Reading a nanobody interface, round by round

A phenylalanine on a short helix sits at the heart of this site, on a DUF2171 domain-containing protein from Alphaproteobacteria. The binder is a nanobody, with residues numbered sequentially along each chain. All structures are computed, and every effect on binding is a judgement of a modelled interface, never a measurement.

Target: MFNDTKFRAAALIRPGMEVITSDGKRAGYVVSVNTGEIITRSPERHIALEWVRRVEDDVYLGLRAQQLMWE

Starting binder: QVQLVESGGGLVQAGGSLRLSCAASGYTSNALAMGWFRQAPGKEREGVAAMIFNNDVNLYADSVKGRFTISRDKGKNTVYLQMDSLKPEDTATYYCAAEIPKSRDTNDLHWGQGTQVTVSS

Predicted starting complex, target first:
Amino acid sequence: MFNDTKFRAAALIRPGMEVITSDGKRAGYVVSVNTGEIITRSPERHIALEWVRRVEDDVYLGLRAQQLMWE
Amino acid sequence: QVQLVESGGGLVQAGGSLRLSCAASGYTSNALAMGWFRQAPGKEREGVAAMIFNNDVNLYADSVKGRFTISRDKGKNTVYLQMDSLKPEDTATYYCAAEIPKSRDTNDLHWGQGTQVTVSS
Repeated sequence: MFNDTKFRAAALIRPGMEVITSDGKRAGYVVSVNTGEIITRSPERHIALEWVRRVEDDVYLGLRAQQLMWE
Repeated sequence: QVQLVESGGGLVQAGGSLRLSCAASGYTSNALAMGWFRQAPGKEREGVAAMIFNNDVNLYADSVKGRFTISRDKGKNTVYLQMDSLKPEDTATYYCAAEIPKSRDTNDLHWGQGTQVTVSS
């Protein structure tokens, strides 16, 4: 199921954007967006679109850095 | 000014098909994404299908996968929703949505007025 936030995130995210956690840590750079995830580099991560809080010049997550390491 | 106009809704028997169209007009030649949401009485509006133009990504709600297909006309700001194997649960008002750049740093989410789809058993 997707909502307005997932729709907007998928529409706005571009390769090269930096991904920022809710506690302000850097979580890599966008390489691509697939049907449910963004893929980053430096480091490589697969981040579900549902965790994206907003997109501006950078991609802002609703997760803290420690939560990304859980996967 | 942006206008989204839906068409193609109606009454159909369960198992039948409908095709929805959404035409965007005005300042929309650079839409980032277009898609379909639906809302049934007493329920929250939910995403149905969307096409993300810059990534060639299509999104579908799990409940419609394999039955609904989103498509577009290249060079036009028109998207379609082909709805096959319709069920009474698909009964809702279907809204077109578009994400459109407003300024250098901002974008707007635009909504159509909606088209009714009613699936009878």

Each round mutates the running best, initially the starting binder. Mutations come in pairs, so neither partner alone can take the credit or blame.

1. Val57Tyr alters the binder's CDR2 loop where it touches target Asn34 and Thr35. Asn107Leu, in CDR3, replaces a residue that meets target Leu12 and makes a backbone hydrogen bond to Arg8. Does the pair improve the fit? Prediction: no, binding worsens. Leu107 keeps those contacts, while Tyr57 trades target Thr35 for Val33. The larger ring may unsettle its neighbours, since binder Leu59 also loses Thr35.

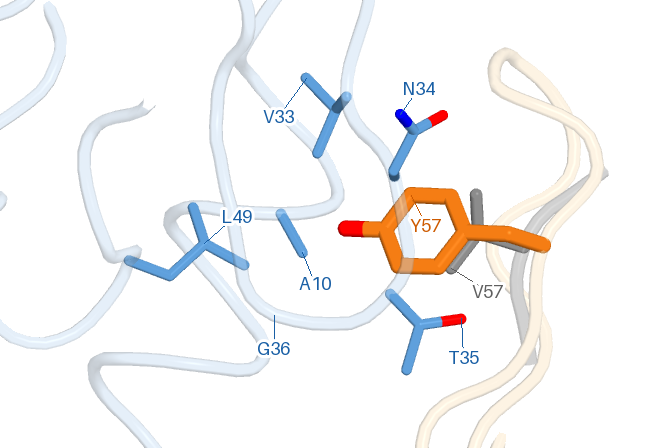
Val57Tyr beside target Val33, Asn34 and Thr35, with the old side chain gray, the new one orange and target residues blue. Dashes in these pictures mark polar contacts in a single prediction; the description keeps to bonds found in a majority of the models.

2. Ala33Tyr enlarges a CDR1 residue resting on target Phe7 and Ala11. Asn55Phe replaces a CDR2 residue that only grazes target Ala10, Ile13 and Val33. Would the binder hold on more firmly? Prediction: no, less firmly. Phe55 finds a broad patch around target Pro15, but Tyr33 leaves Phe7. The binder shifts, losing the backbone hydrogen bond from its Gly47 to target Phe2. Tyrosine may be too bulky against the helix.

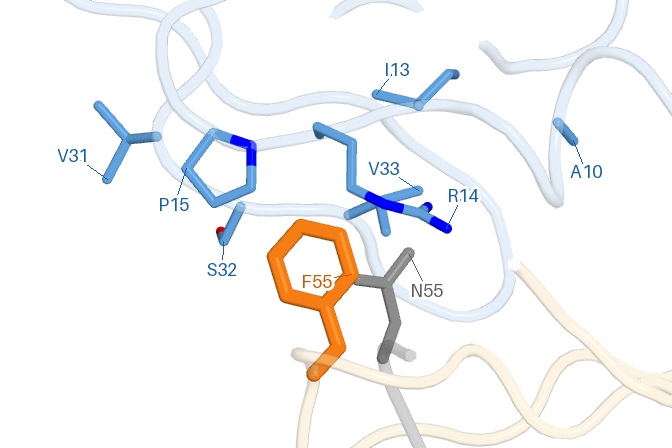
Asn55Phe with target Ile13, Arg14, Pro15 and Val33.

3. Leu59Tyr changes a CDR2 residue lying against target Phe2 and Thr35, and Asn107Leu returns beside target Arg8 and Leu12. How does affinity change? Prediction: it falls sharply. No reliable binding arrangement emerges. Leu107 allowed one in round 1, so crowding by Tyr59 is a plausible cause.

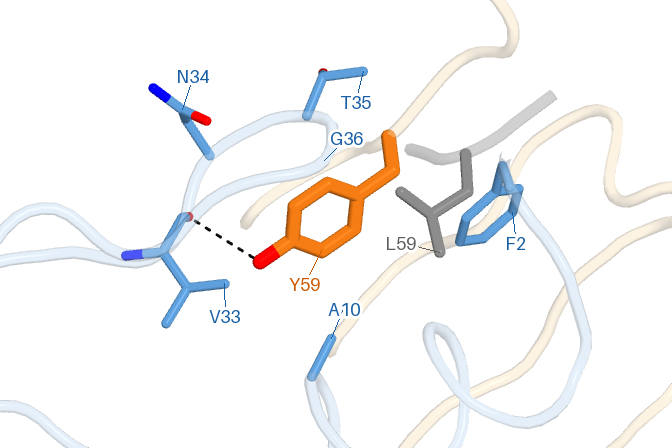
Leu59Tyr near target Phe2, Asn34 and Thr35.

4. Ala50Glu alters CDR2 where it touches target Phe2 and Phe7, and Asn107Tyr puts a ring at the position facing target Arg8 and Leu12. Keep, cut or indifferent? Prediction: cut; binding is far worse. The complex is too uncertain to read, though burying a charge against aromatic rings would probably be costly.

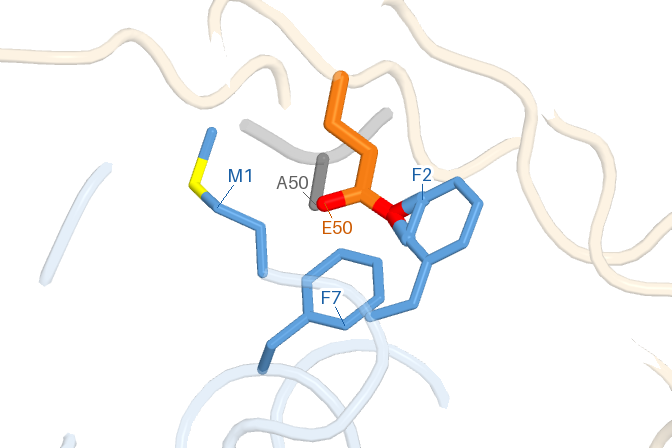
Ala50Glu near target Phe2 and Phe7.

5. Asn55Phe revisits the light contact with target Ala10, Ile13 and Val33, now with Asn107Gly removing the side chain beside target Leu12. How does this variant fare? Prediction: it fares better, becoming the running best. Phe55 spreads over target Ile13 to Pro15 and Val30 to Val33, probably burying much nonpolar surface. Gly107 gives up Leu12 but keeps the Arg8 hydrogen bond, which needs only backbone.

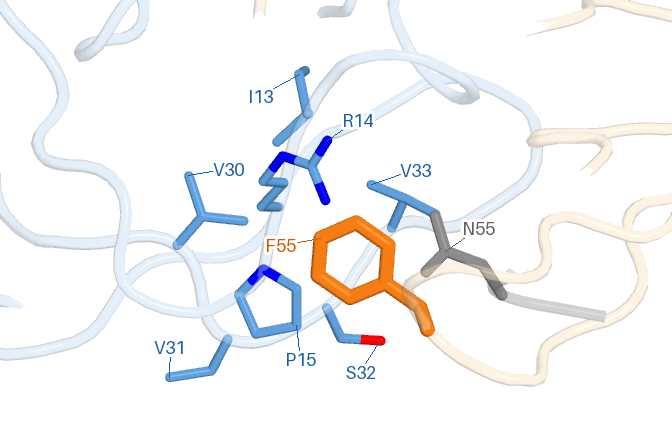
Asn55Phe with target Ile13 to Pro15 and Val30 to Val33.

6. Leu32Val shortens a CDR1 residue touching target Ala11, and Leu109Gly removes a CDR3 side chain lying on target Phe7 and Arg8. Is binding up, down or flat? Prediction: down. Val32 still reaches Ala11, but Gly109 makes no lasting contact. Uncovering the helix is the likelier cost.

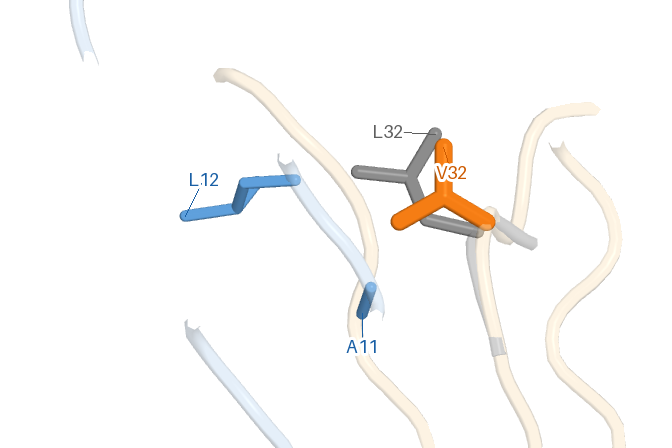
Leu32Val beside target Ala11 and Leu12.

7. Ala33Leu adds bulk against target Phe7 and Ala11, while Thr106Met lengthens a CDR3 residue that just brushes target Leu12. Does the fit improve? Prediction: no, binding worsens greatly. The binder finds no dependable placement. As in round 2, position 33 may lack room.

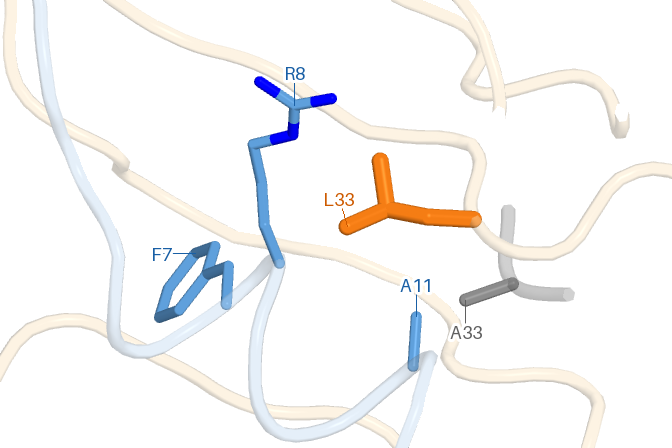
Ala33Leu near target Phe7, Arg8 and Ala11.

8. Ile52Pro changes the CDR2 contact with target Ala10, and Leu109Lys adds charge at the contact with target Phe7 and Arg8. Would the grip be firmer? Prediction: no, far weaker. There is no trustworthy structure to inspect. Proline could distort the loop, and lysine could repel Arg8.

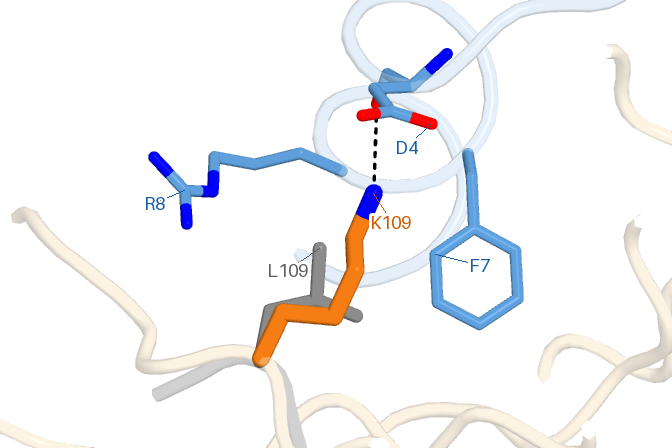
Leu109Lys near target Asp4, Phe7 and Arg8.

9. Leu32His replaces a contact with target Ala11, and Ala97Glu replaces a small CDR3 residue touching target Phe7. What happens to affinity? Prediction: it drops steeply. His32 reaches both Ala11 and Leu12. Glu97 still touches Phe7 but lies near target Asp4, suggesting repulsion between negative charges.

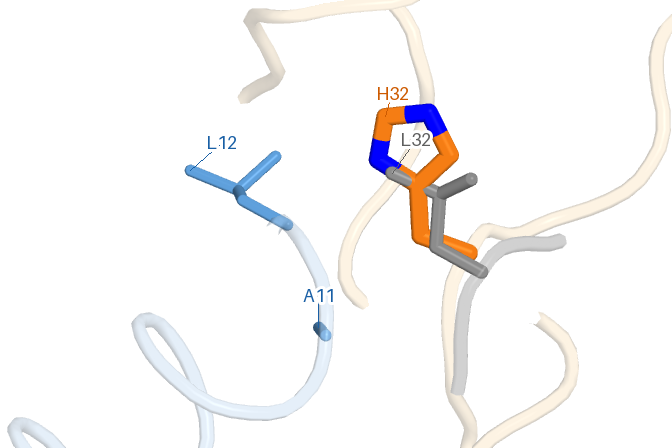
Leu32His beside target Ala11 and Leu12.

10. Phe55Ile swaps the ring covering the target's Pro15 patch, and Leu59Met changes a residue now resting on target Asn34 and Thr35. Keep, cut or indifferent? Prediction: cut; binding is much worse. Ile55 retains only target Ile13, Pro15 and Val33, while Met59 turns toward target Phe2 and Lys6. Hydrogen bonds to Ile13 and Thr35 also disappear. Isoleucine seems unable to match the ring's coverage.

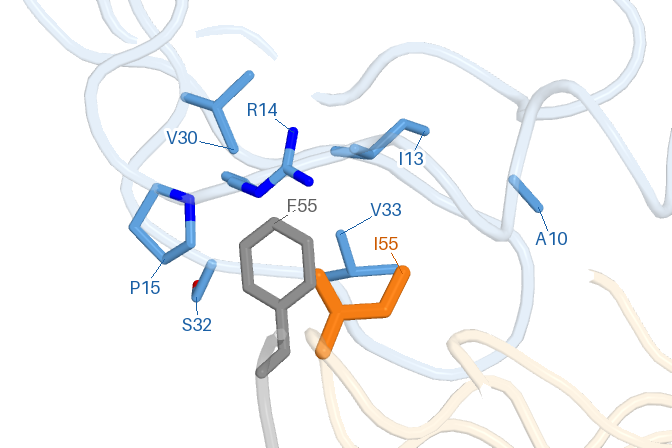
Phe55Ile with target Ile13, Pro15 and Val33.

11. Ala50Leu enlarges the residue against target Phe2 and Phe7, and Leu59Val shortens the one against target Asn34 and Thr35. How does this variant compare? Prediction: it fares far worse. Both keep their partners, Val59 adds Phe2, and binder Ala97 loses Phe7. These modest changes hardly explain the decline.

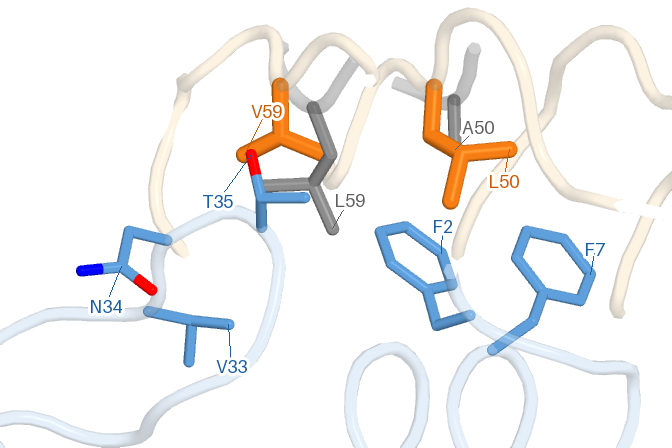
Leu59Val and Ala50Leu with target Phe2, Phe7, Asn34 and Thr35.

12. Asn54Trp replaces a CDR2 residue hydrogen-bonded to the backbone of target Ala11 and Ile13. Leu59Ser puts a hydroxyl at the contact with target Asn34 and Thr35. Up, down or flat? Prediction: up, and this becomes the running best. Trp54 exchanges its position's hydrogen bonds for packing on target Arg14 and Pro15. Ser59 bonds to both the backbone and side chain of Thr35, although binder Tyr60 loses its bond there. A small polar residue appears to suit this loop.

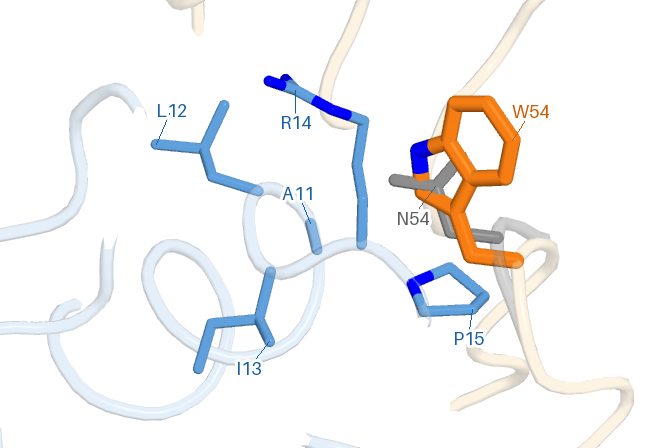
Asn54Trp with target Ala11, Ile13, Arg14 and Pro15.

13. Gly35Asn adds a CDR1 side chain where the binder scarcely meets target Phe7, and Ile52Thr alters the contact with target Ala10. Does the fit improve? Prediction: no, binding worsens. Thr52 adds Phe7 and Ala11, but Asn35 only skims target Met1 and Phe2. The binder moves, and its Phe37 loses target Phe2 and Asn3, perhaps outweighing the gains.

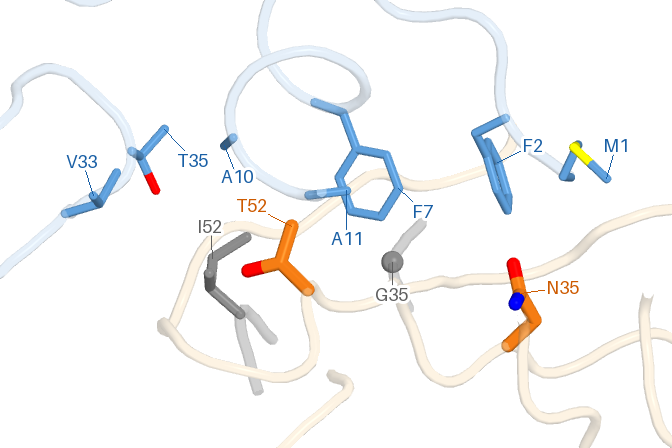
Ile52Thr and Gly35Asn with target Phe2, Phe7, Ala10 and Ala11.

14. Trp54Arg replaces the ring on target Arg14 and Pro15. Asp105Asn neutralises a CDR3 residue that forms a salt bridge with Arg14 but sits near the negative target Asp57. Would the binder hold on more firmly? Prediction: yes, making this the running best. Asn105 hydrogen-bonds to both Arg14 and Asp57 and touches target Glu56, plausibly relieving repulsion. Arg54 bonds to the backbone of target Ala11 and Leu12 and lies against Arg14 despite their shared charge.

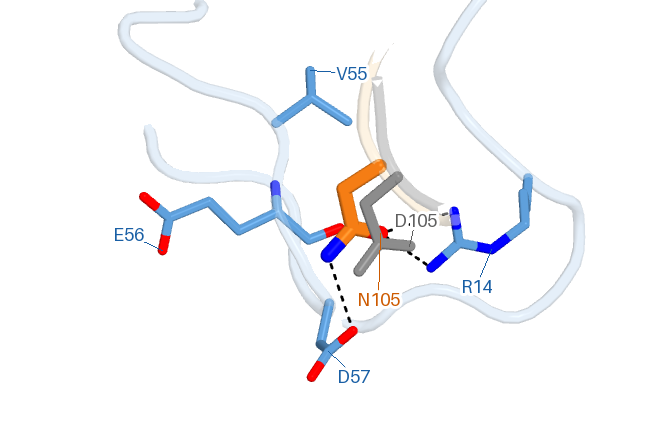
Asp105Asn with target Arg14, Glu56 and Asp57.

15. Leu32Lys brings charge to the contact with target Ala11, and Ser59Val removes the hydroxyl bonded to target Thr35. How does affinity change? Prediction: it falls sharply. No credible complex forms. Lost hydrogen bonds and a charge against nonpolar surface could both contribute.

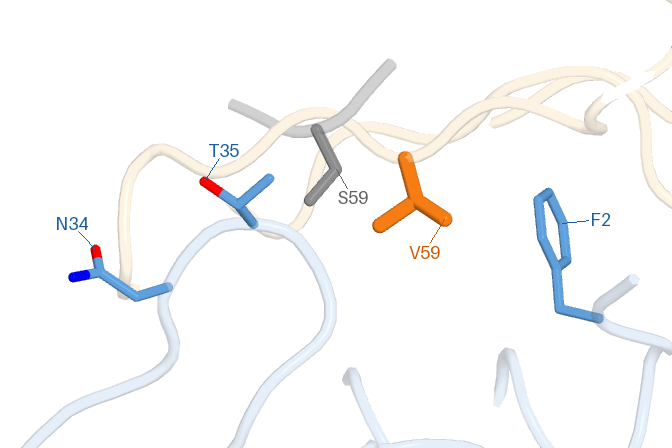
Ser59Val near target Phe2, Asn34 and Thr35.

16. Ser59Leu restores the original residue in place of the serine bonded to target Thr35, and Leu109Ile reshapes the contact with target Phe7 and Arg8. Keep, cut or indifferent? Prediction: cut; binding worsens. Ile109 keeps its partners. Leu59 touches target Phe2 and Thr35 without the hydrogen bonds, a likely cost, and binder Phe37 loses Phe2.

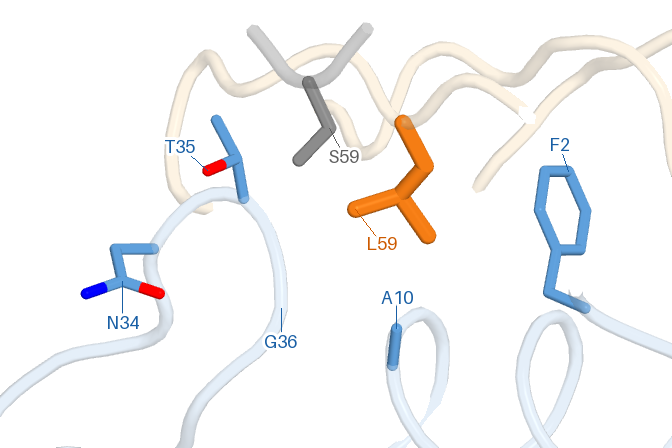
Ser59Leu with target Phe2, Asn34 and Thr35.

The best design overall comes from round 14, carrying Asn54Arg, Asn55Phe, Leu59Ser, Asp105Asn and Asn107Gly. It is predicted to bind far better than the start, with a confidently modelled interface.

Final binder: QVQLVESGGGLVQAGGSLRLSCAASGYTSNALAMGWFRQAPGKEREGVAAMIFRFDVNSYADSVKGRFTISRDKGKNTVYLQMDSLKPEDTATYYCAAEIPKSRNTGDLHWGQGTQVTVSS

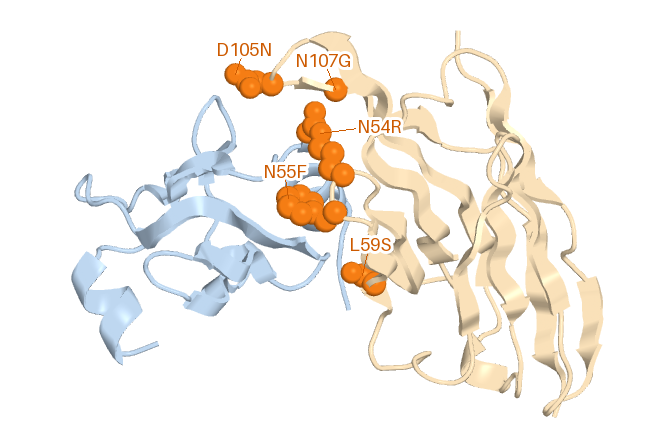
The whole final complex, target pale blue and binder pale orange, with side chains that differ from the start as orange spheres.

What does this target want? The predictions favor a close, largely nonpolar fit around its Phe2, Phe7 and Ala11, supplied by the binder's small Ala33, Ala50 and Ala97 and larger Leu32, Phe37 and Leu109. Binder Gly47 bonds to the Phe2 backbone, and Glu99 forms a salt bridge with target Arg8.

Around that core, they favor an aromatic ring at binder position 55 for the patch spanning target Pro15 and Val33, a small hydroxyl at 59 for target Thr35, and a neutral amide at 105 between target Arg14 and Asp57. Arginine at 54 reaches the helix backbone, and glycine suffices at 107.

With the caution that every mutation had a partner, the predictions argue against bulk at binder positions 33 and 50, acids at 50 and 97, losing the nonpolar side chain at 109, and shifts that pull the binder off target Phe2.